# Substitutions in a nanobody against a Filimonas response regulator

The starting design was a 122-residue nanobody (VHH) that sat across helices and loops of a response regulator from Filimonas, engaging it mainly through CDR2, CDR3 and nearby framework. All structures and binding outcomes described here were computed, and none was measured.

Target sequence, possibly a single domain of the protein: MDTAHSEKKRILIIEDDTDECDLMAEHFSRYFRISGFVDNYDELMHLIQPEQPPQLILTSLNLPRKNGLEILQELKSNKNLQQIPVIIMSVSFPDFLKTQAMQMGASACVDKPELYSNYATFCKDIYNLTMQ

Starting nanobody: EVQLQASGGGFVQPGGSLRLSCAASGATSSIKMMGWFRQAPGKEREFVSAISTGILDFHYYADSVKGRFTISRDNSKNTVYLQMNSLRAEDTATYYCAWSGSYRIHTGADYWGQGTQVTVSS

A model of the two together, with the target as the first chain:
Amino acid sequence: MDTAHSEKKRILIIEDDTDECDLMAEHFSRYFRISGFVDNYDELMHLIQPEQPPQLILTSLNLPRKNGLEILQELKSNKNLQQIPVIIMSVSFPDFLKTQAMQMGASACVDKPELYSNYATFCKDIYNLTMQ
Amino acid sequence: EVQLQASGGGFVQPGGSLRLSCAASGATSSIKMMGWFRQAPGKEREFVSAISTGILDFHYYADSVKGRFTISRDNSKNTVYLQMNSLRAEDTATYYCAWSGSYRIHTGADYWGQGTQVTVSS
Repeated sequence: MDTAHSEKKRILIIEDDTDECDLMAEHFSRYFRISGFVDNYDELMHLIQPEQPPQLILTSLNLPRKNGLEILQELKSNKNLQQIPVIIMSVSFPDFLKTQAMQMGASACVDKPELYSNYATFCKDIYNLTMQ
Repeated sequence: EVQLQASGGGFVQPGGSLRLSCAASGATSSIKMMGWFRQAPGKEREFVSAISTGILDFHYYADSVKGRFTISRDNSKNTVYLQMNSLRAEDTATYYCAWSGSYRIHTGADYWGQGTQVTVSS
């Protein structure tokens, strides 16, 4: 286990692809306590217990109804959630969108690996970002 | 193939408690989530609660049951439990145990067990 002995941070993952959720569940559980998997902001508000809010939100950029930038905007506009760090991820993440996301208050923008075999490294890199 | 065996339904007065259980057997390695849906007469089936299996440790509750129902699991028995407290007449329904190969079971399940009746009445 590569985690310090302190309590693991709670992470919420916004992702609609079930295979990617499975991979993230397998690898993120080493570093984080997973609060759940949702595919939109409305699910987040209904499924998460308000007494234990996530301490990190990881959202995919490409989602069917609201994309990750729209979700970022809503999170940063909500007084109860705006302090939670948000990381946006995508397989195809152009630099101009990364710049826009950072200007909108994202804590980081990351590229998803194209190969599922690389998800262990991806998840470790996310963890290392949150330790900086 | 996964088989589900649900039990624990019954009749109870408002304010009472019941505990449902659901045991899974067969090809259980494919299960990511187990949980409960319910259907009252004349209504659509609705999500109640679900919990992850295996090494993950998270759960979901529908708004209508938060604070009153508690889901738990015994991984060694592939069994989930729903403790239903402070029951109300509107909790009267057939409760279905369900499983999913997805961590997002609340939008739908891969399989539904036979229902067990819960009736809350004076």

Numbering runs sequentially along each chain, without an antibody scheme. In CDR2, Phe58 lay against the target loop from Ile34 to Phe37, and His59 hydrogen-bonded to target Gln49. Framework Tyr60 rested on target Gly36 and Leu47 and bonded to the backbone of Phe37, while framework Lys66 reached the backbone of target His46. In CDR3, Tyr103 covered target Ala25 and Phe37. Acidic target residues supplied polar partners: Asp22 and Asp39 formed salt bridges with binder Lys32 and Arg104, respectively, and Glu43 hydrogen-bonded to binder His106. Each round was made from, and compared with, the best design so far, called the parent sequence.

Round 1. Swapping Phe58 to Asp made the nanobody a much weaker predicted binder. The phenyl ring had covered target Ile34, Ser35, Gly36 and Phe37, whereas the Asp variant could not be placed reliably on the target. A carboxylate is costly to strip of water, and this uncharged stretch probably offered little in return.

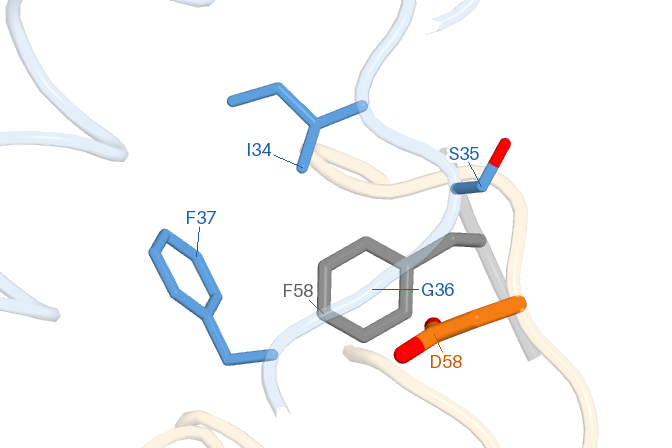
Phe58 to Asp beside target Ile34 through Phe37, with the old side chain in gray, the new one in orange and target residues in blue. Throughout, dashed lines are the polar contacts of just the one model drawn; some don't hold up in repeat predictions, and the text doesn't count them.

Round 2. The effect of Phe58 to Gly on predicted binding was favorable. The ring's packing gave way to a hydrogen bond between the main chains of Gly58 and target Ser35. Binder Leu56 settled onto target Ile34 and Phe37, and binder Phe47 onto target His46, although binder Tyr60 left target Gly36 and binder Lys66 lost its bond to target His46. Removing the side chain may have let CDR2 lie closer along the target loop. This variant became the parent sequence.

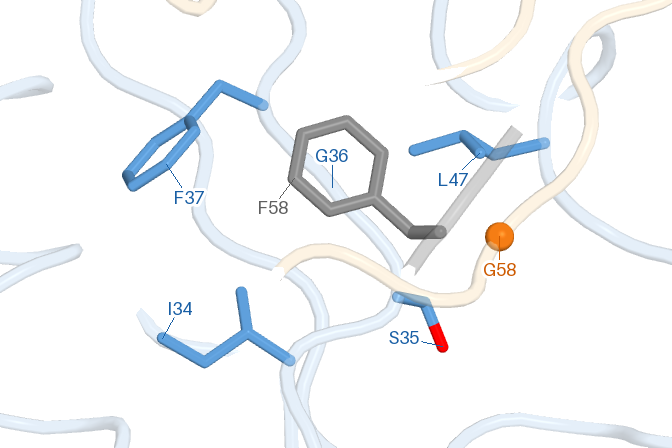
Phe58 to Gly, with target Ile34 through Phe37 and Leu47.

Round 3. When Ser102 to Ala was introduced, the modelled complex was tighter. This CDR3 residue leaned on target Thr18 before and after, and binder Leu56 extended its contact to target Gly36. Alanine may suit the threonine methyl group better because it brings no hydroxyl to satisfy, though the contacts changed little. Ala102 joined Gly58 in the parent sequence.

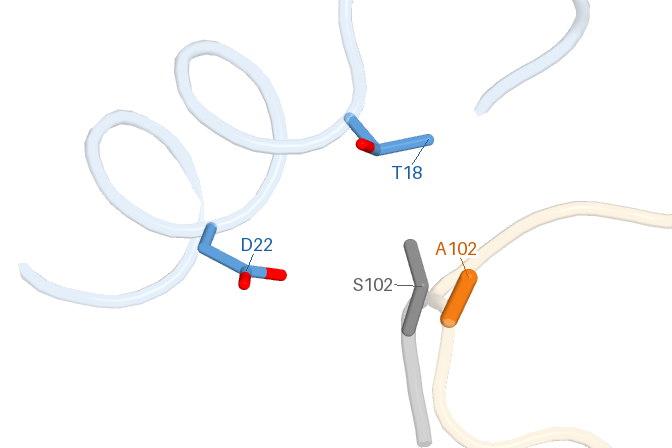
Ser102 to Ala, with target Thr18 and Asp22.

Round 4. Changing Ile55 to Arg left a far weaker binder in the prediction. Ile55, in CDR2, had rested against Ala25 on a target helix. Arginine instead hydrogen-bonded to that residue's backbone, and neighboring Leu56 came off target Gly36. The new bond apparently did not repay the exchange of a compact nonpolar contact for a long, charged side chain.

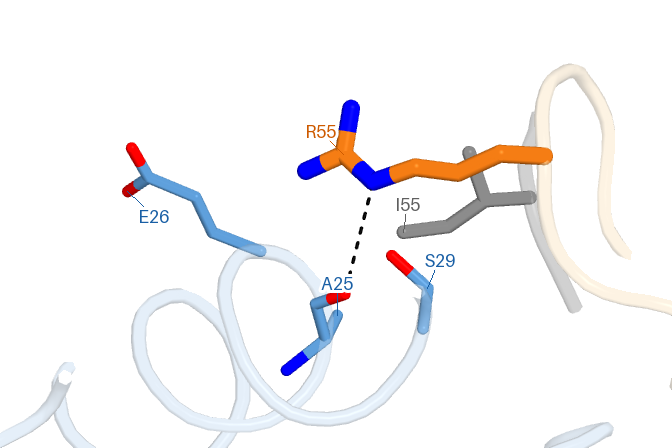
Ile55 to Arg, with target Ala25, Glu26 and Ser29.

Round 5. The computed effect of Asp57 to Asn was strongly detrimental. Asp57 had tied CDR2 down through a salt bridge with target Arg33 and a main-chain hydrogen bond with target Ile34. With Asn, no dependable binding arrangement emerged. The amide is similar in shape but neutral, so lost charge pairing plausibly contributed.

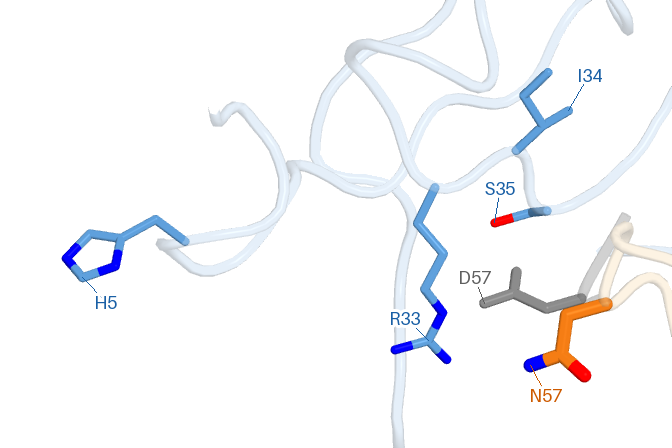
Asp57 to Asn, with target His5, Arg33, Ile34 and Ser35.

Round 6. With His59 to Pro, the predicted complex was much weaker. The backbone of His59 had hydrogen-bonded to target Gln49, while proline made no lasting contact. Binder Gly58 lost its bond to target Ser35, and binder Phe47 and Leu56 left target His46 and Gly36. New packing of binder Asp57 on target Arg33 and binder Thr107 on target Glu43 did not compensate. Proline lacks an amide hydrogen and restricts the main chain, which probably disturbed a segment that bound through its backbone.

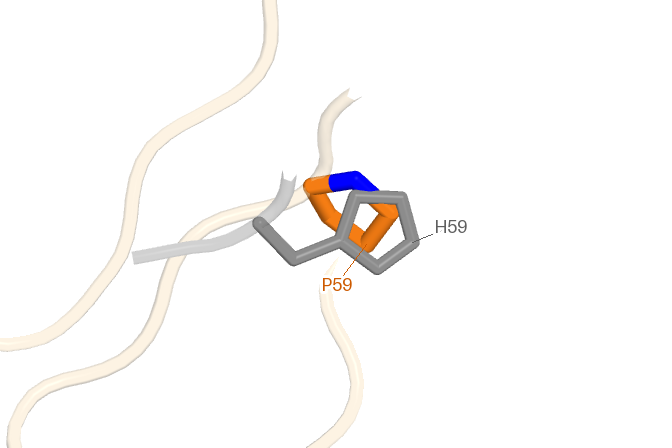
His59 to Pro, with no target residue near enough to be drawn.

Round 7. Swapping Leu56 to Pro and Tyr103 to Phe together gave a weaker predicted binder. Pro56 still lay on target Ile34, Gly36 and Phe37, and Phe103 kept the tyrosine's contacts with target Asp22, Ala25 and Phe37. The visible loss was next door, where binder Ile55 left target Ala25. Either a stiffened CDR2 or the missing hydroxyl could have mattered, and the contacts did not settle which.

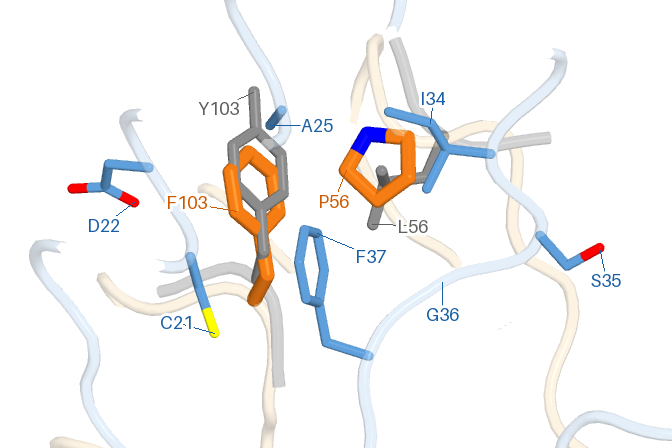
Leu56 to Pro and Tyr103 to Phe, with target Cys21, Asp22, Ala25 and Ile34 through Phe37.

Round 8. The effect of Asp57 to Ala on modelled binding was detrimental. Alanine preserved the main-chain bond with target Ile34 and touched target Arg33, but could not form the salt bridge. That again suggested a benefit from negative charge here. Charge alone did not explain why Asn, also neutral, had suffered the larger setback.

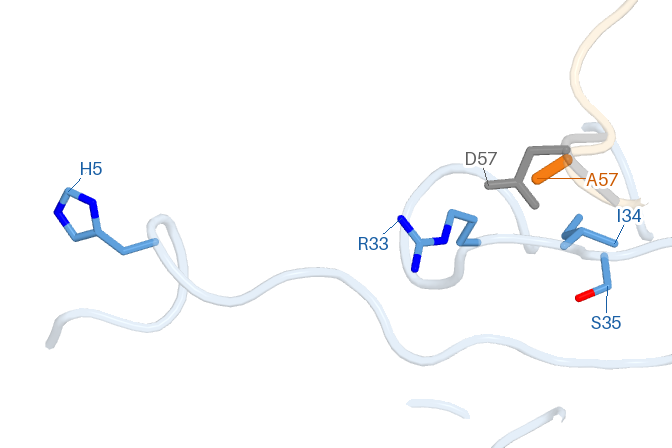
Asp57 to Ala, with target His5, Arg33, Ile34 and Ser35.

Round 9. When Arg104 to Tyr and Ile105 to Pro were introduced in CDR3, the computed complex was weaker. Arg104 had paired with target Asp39 and bonded to the backbone of target Asp16. Tyrosine bonded to the backbone of target Glu15 and spread over Thr18, Cys21 and Phe37 through Asp39, while Pro105 lost the isoleucine's glancing contact with target Glu43. Binder Tyr103 and His106 gained contacts, but binder Lys32 lost its salt bridge to target Asp22, and Ile55 and Leu56 lost some CDR2 packing. Broader coverage seemed a poor trade for charge pairing on this acidic surface, though the proline could also have been responsible.

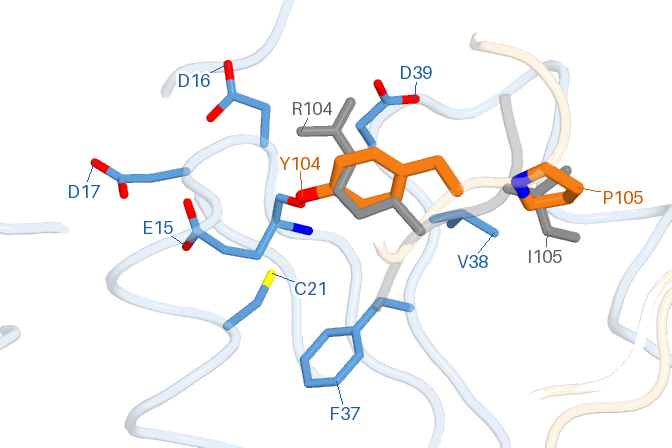
Arg104 to Tyr and Ile105 to Pro, with target Glu15 through Asp17, Cys21 and Phe37 through Asp39.

Round 10. Changing Leu56 to Asp and Gly58 to Phe produced a much weaker predicted binder. Asp56 exchanged the leucine's nonpolar packing for a hydrogen bond to the backbone of target Ile34, and Phe58 covered the target loop again in place of the main-chain bond to Ser35. The nanobody shifted, gaining a bond from His106 to target Glu43 but losing the backbone bonds from Asp57 and His59 to target Ile34 and Gln49. Phe58 had already proved inferior to Gly, and a charge at a hydrophobic contact may have added to the cost.

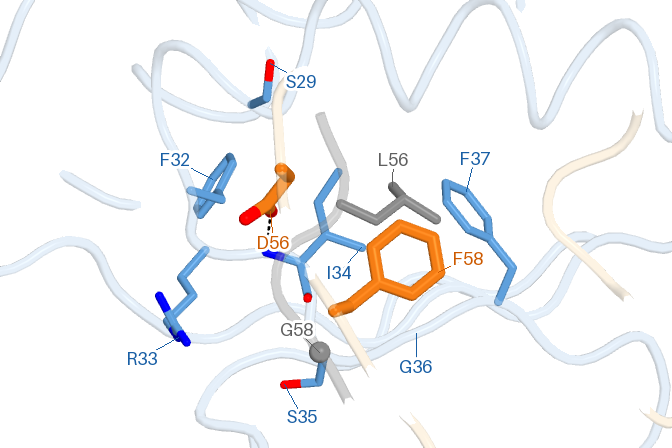
Leu56 to Asp and Gly58 to Phe, with the old binder overlaid on the new pose beside target Ser29 and Phe32 through Phe37.

Round 11. The joint effect of Asp57 to Glu and His106 to Ser on predicted binding was favorable. Glu57 retained the salt bridge with target Arg33 and the main-chain bond with Ile34, and its longer side chain also lay against the arginine. His106 had no persistent contact in the parent sequence, whereas Ser106 hydrogen-bonded to Glu43 on a target helix. Either gain could account for the improvement, and both substitutions entered the parent sequence.

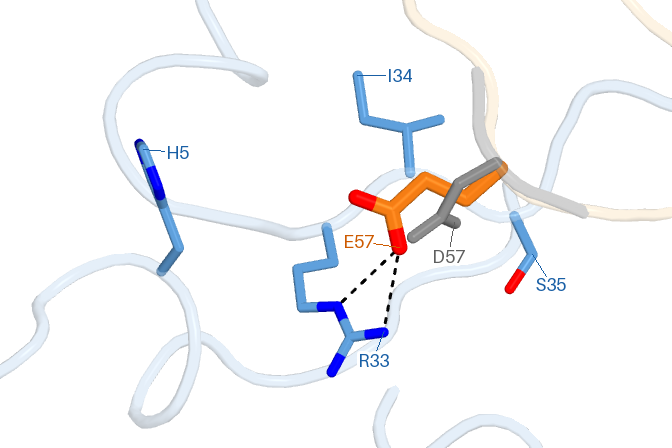
Asp57 to Glu, with target His5, Arg33, Ile34 and Ser35.

Round 12. Once Leu56 to Ile was introduced, the modelled complex was far weaker. Isoleucine kept target Ile34 but touched Ala25 instead of Gly36 and Phe37. Binder Ile55 moved from target Ala25 to Ser29, and binder Ser106 lost its bond to target Glu43. The isomers are similarly hydrophobic, so shape was the likely cause, with branching next to the backbone steering the side chain away from the leucine's seat.

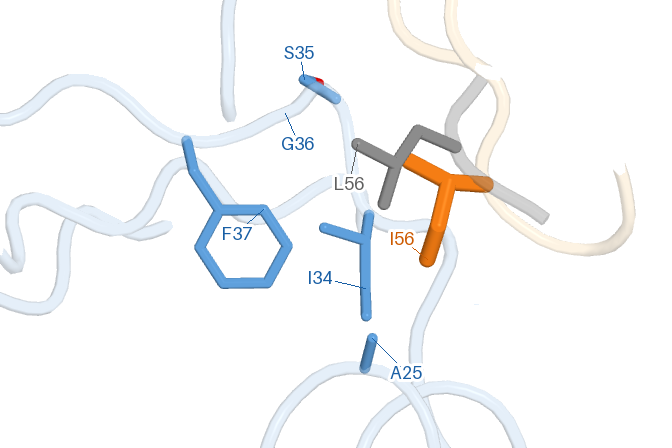
Leu56 to Ile, with target Ala25 and Ile34 through Phe37.

Round 13. Swapping Ile55 to Ser and Gly58 to Ile left a binder predicted to be much weaker. Serine gave up the contact with target Ala25. Ile58 lay on target Ser35, Gly36 and Phe37 without the glycine's main-chain bond, and binder Leu56 lost its hold on that loop. This suggested that side chains at binder positions 56 and 58 competed for one surface, although the cost could not be divided between the substitutions.

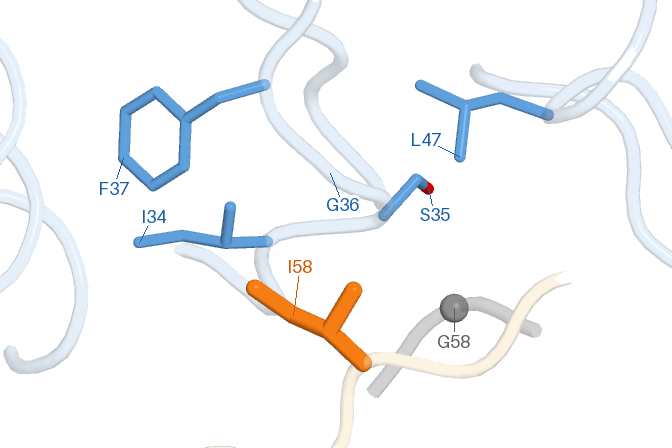
Gly58 to Ile, with target Ile34 through Phe37 and Leu47.

Round 14. The computed effect of Ile55 to Tyr with Tyr103 to His was strongly detrimental. Tyr55 found no stable partner to replace target Ala25, and binder Leu56 slipped off target Gly36. His103 still met target Ala25 and Phe37 and also touched Asp22. Tyrosine may have been too bulky at 55, or histidine too small and polar at 103, but neither was tested alone.

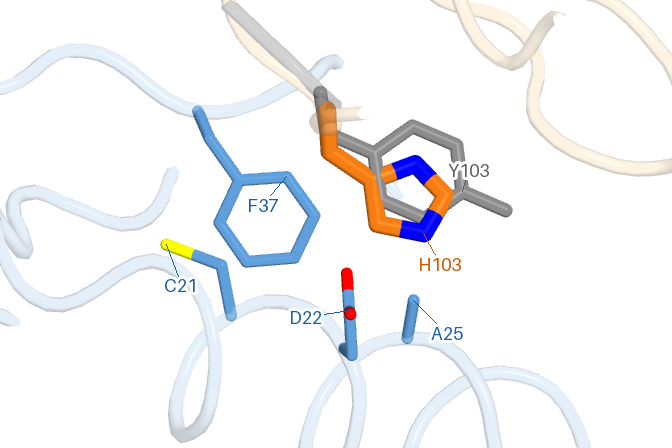
Tyr103 to His, with target Cys21, Asp22, Ala25 and Phe37.

Round 15. When Ser106 to Arg and Thr107 to Ser were introduced, the predicted complex was much weaker. Arg106 replaced the serine's hydrogen bond with packing and a salt bridge to target Glu43. Thr107 had only grazed target Asp39 and Glu43, and Ser107 made no consistent contact. These contacts did not explain so large a drop, and a new salt bridge was evidently no guarantee of improvement.

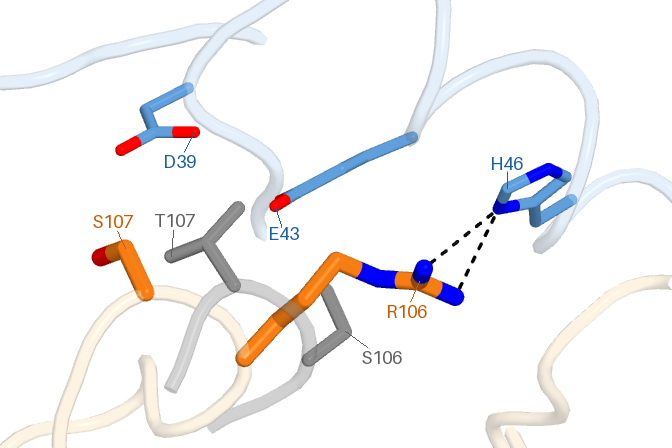
Ser106 to Arg and Thr107 to Ser, with target Asp39, Glu43 and His46.

Round 16. Changing Gly58 to Asn gave a far weaker predicted binder. Glycine had bonded backbone to backbone with target Ser35, and the variant had no trustworthy placement. Since Asp had behaved similarly while the larger Phe could pack here, size alone was an unlikely cause. A polar side chain may have blocked close approach without supplying nonpolar contact in return.

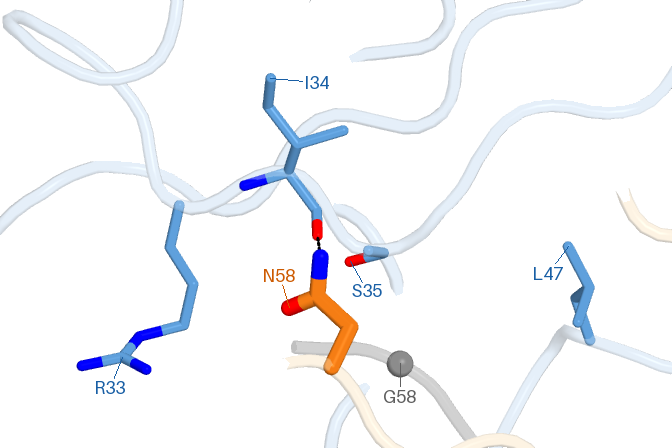
Gly58 to Asn, with target Arg33, Ile34, Ser35 and Leu47.

Round 17. The effect of Ser106 to Gly on modelled binding was severely detrimental. The hydroxyl that bonded to target Glu43 was gone, and the nanobody's position became uncertain. Earlier, His106 had been tolerated without a lasting contact, so added flexibility in CDR3 may have mattered alongside the lost bond.

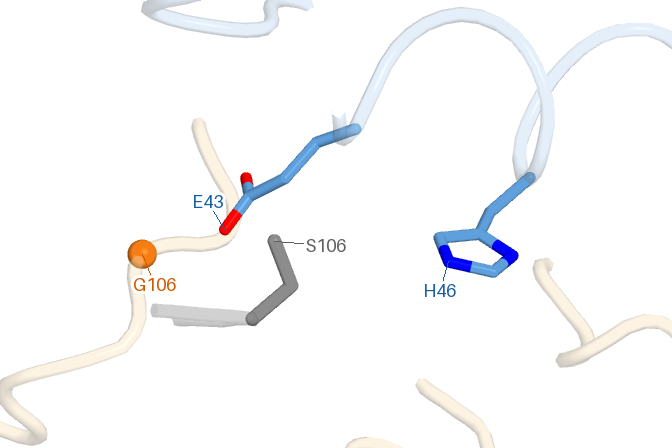
Ser106 to Gly, with target Glu43 and His46.

The best design was the parent sequence established in round 11, carrying Asp57 to Glu, Phe58 to Gly, Ser102 to Ala and His106 to Ser. It was predicted to bind far better than the starting nanobody, and its interface was modelled with confidence.

Final nanobody: EVQLQASGGGFVQPGGSLRLSCAASGATSSIKMMGWFRQAPGKEREFVSAISTGILEGHYYADSVKGRFTISRDNSKNTVYLQMNSLRAEDTATYYCAWSGAYRISTGADYWGQGTQVTVSS

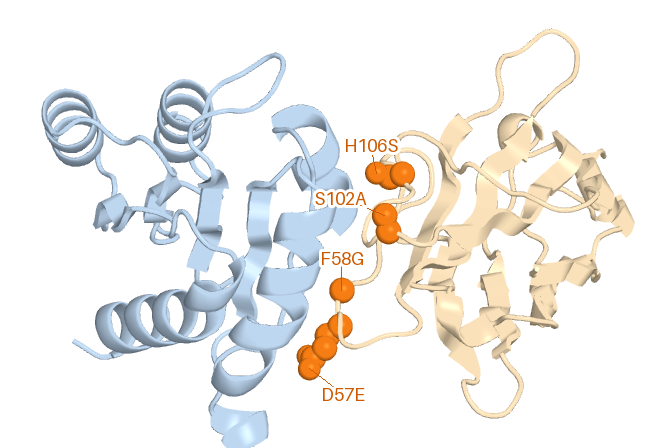
The whole final complex, with the target in pale blue, the binder in pale orange and the side chains that differ from the start as orange spheres.

Against this target, the predictions favored a CDR2 lying close along the target loop from Arg33 to Phe37. That meant an acidic residue at binder position 57 facing target Arg33, glycine at 58 for main-chain pairing with target Ser35, leucine at 56 over target Ile34, Gly36 and Phe37, and isoleucine at 55 against target Ala25. The backbone of binder His59 held target Gln49, while framework Phe47, Tyr60, Tyr61 and Lys66, which were never varied, extended the interface around target His46.

In CDR3, the predictions favored a small nonpolar Ala102 on target Thr18, an aromatic Tyr103 on target Ala25 and Phe37, and a short hydrogen-bond donor, Ser106, at target Glu43. Positive charges on binder Arg104 and on Lys32 in CDR1 met target Asp39 and Asp22, although positions 103 and 104 were only changed in pairs with other residues and Lys32 was not changed at all. The predictions argued against polar or bulky side chains at binder position 58, neutral ones at 57, arginine at 55, isoleucine at 56, proline at 59 and glycine at 106.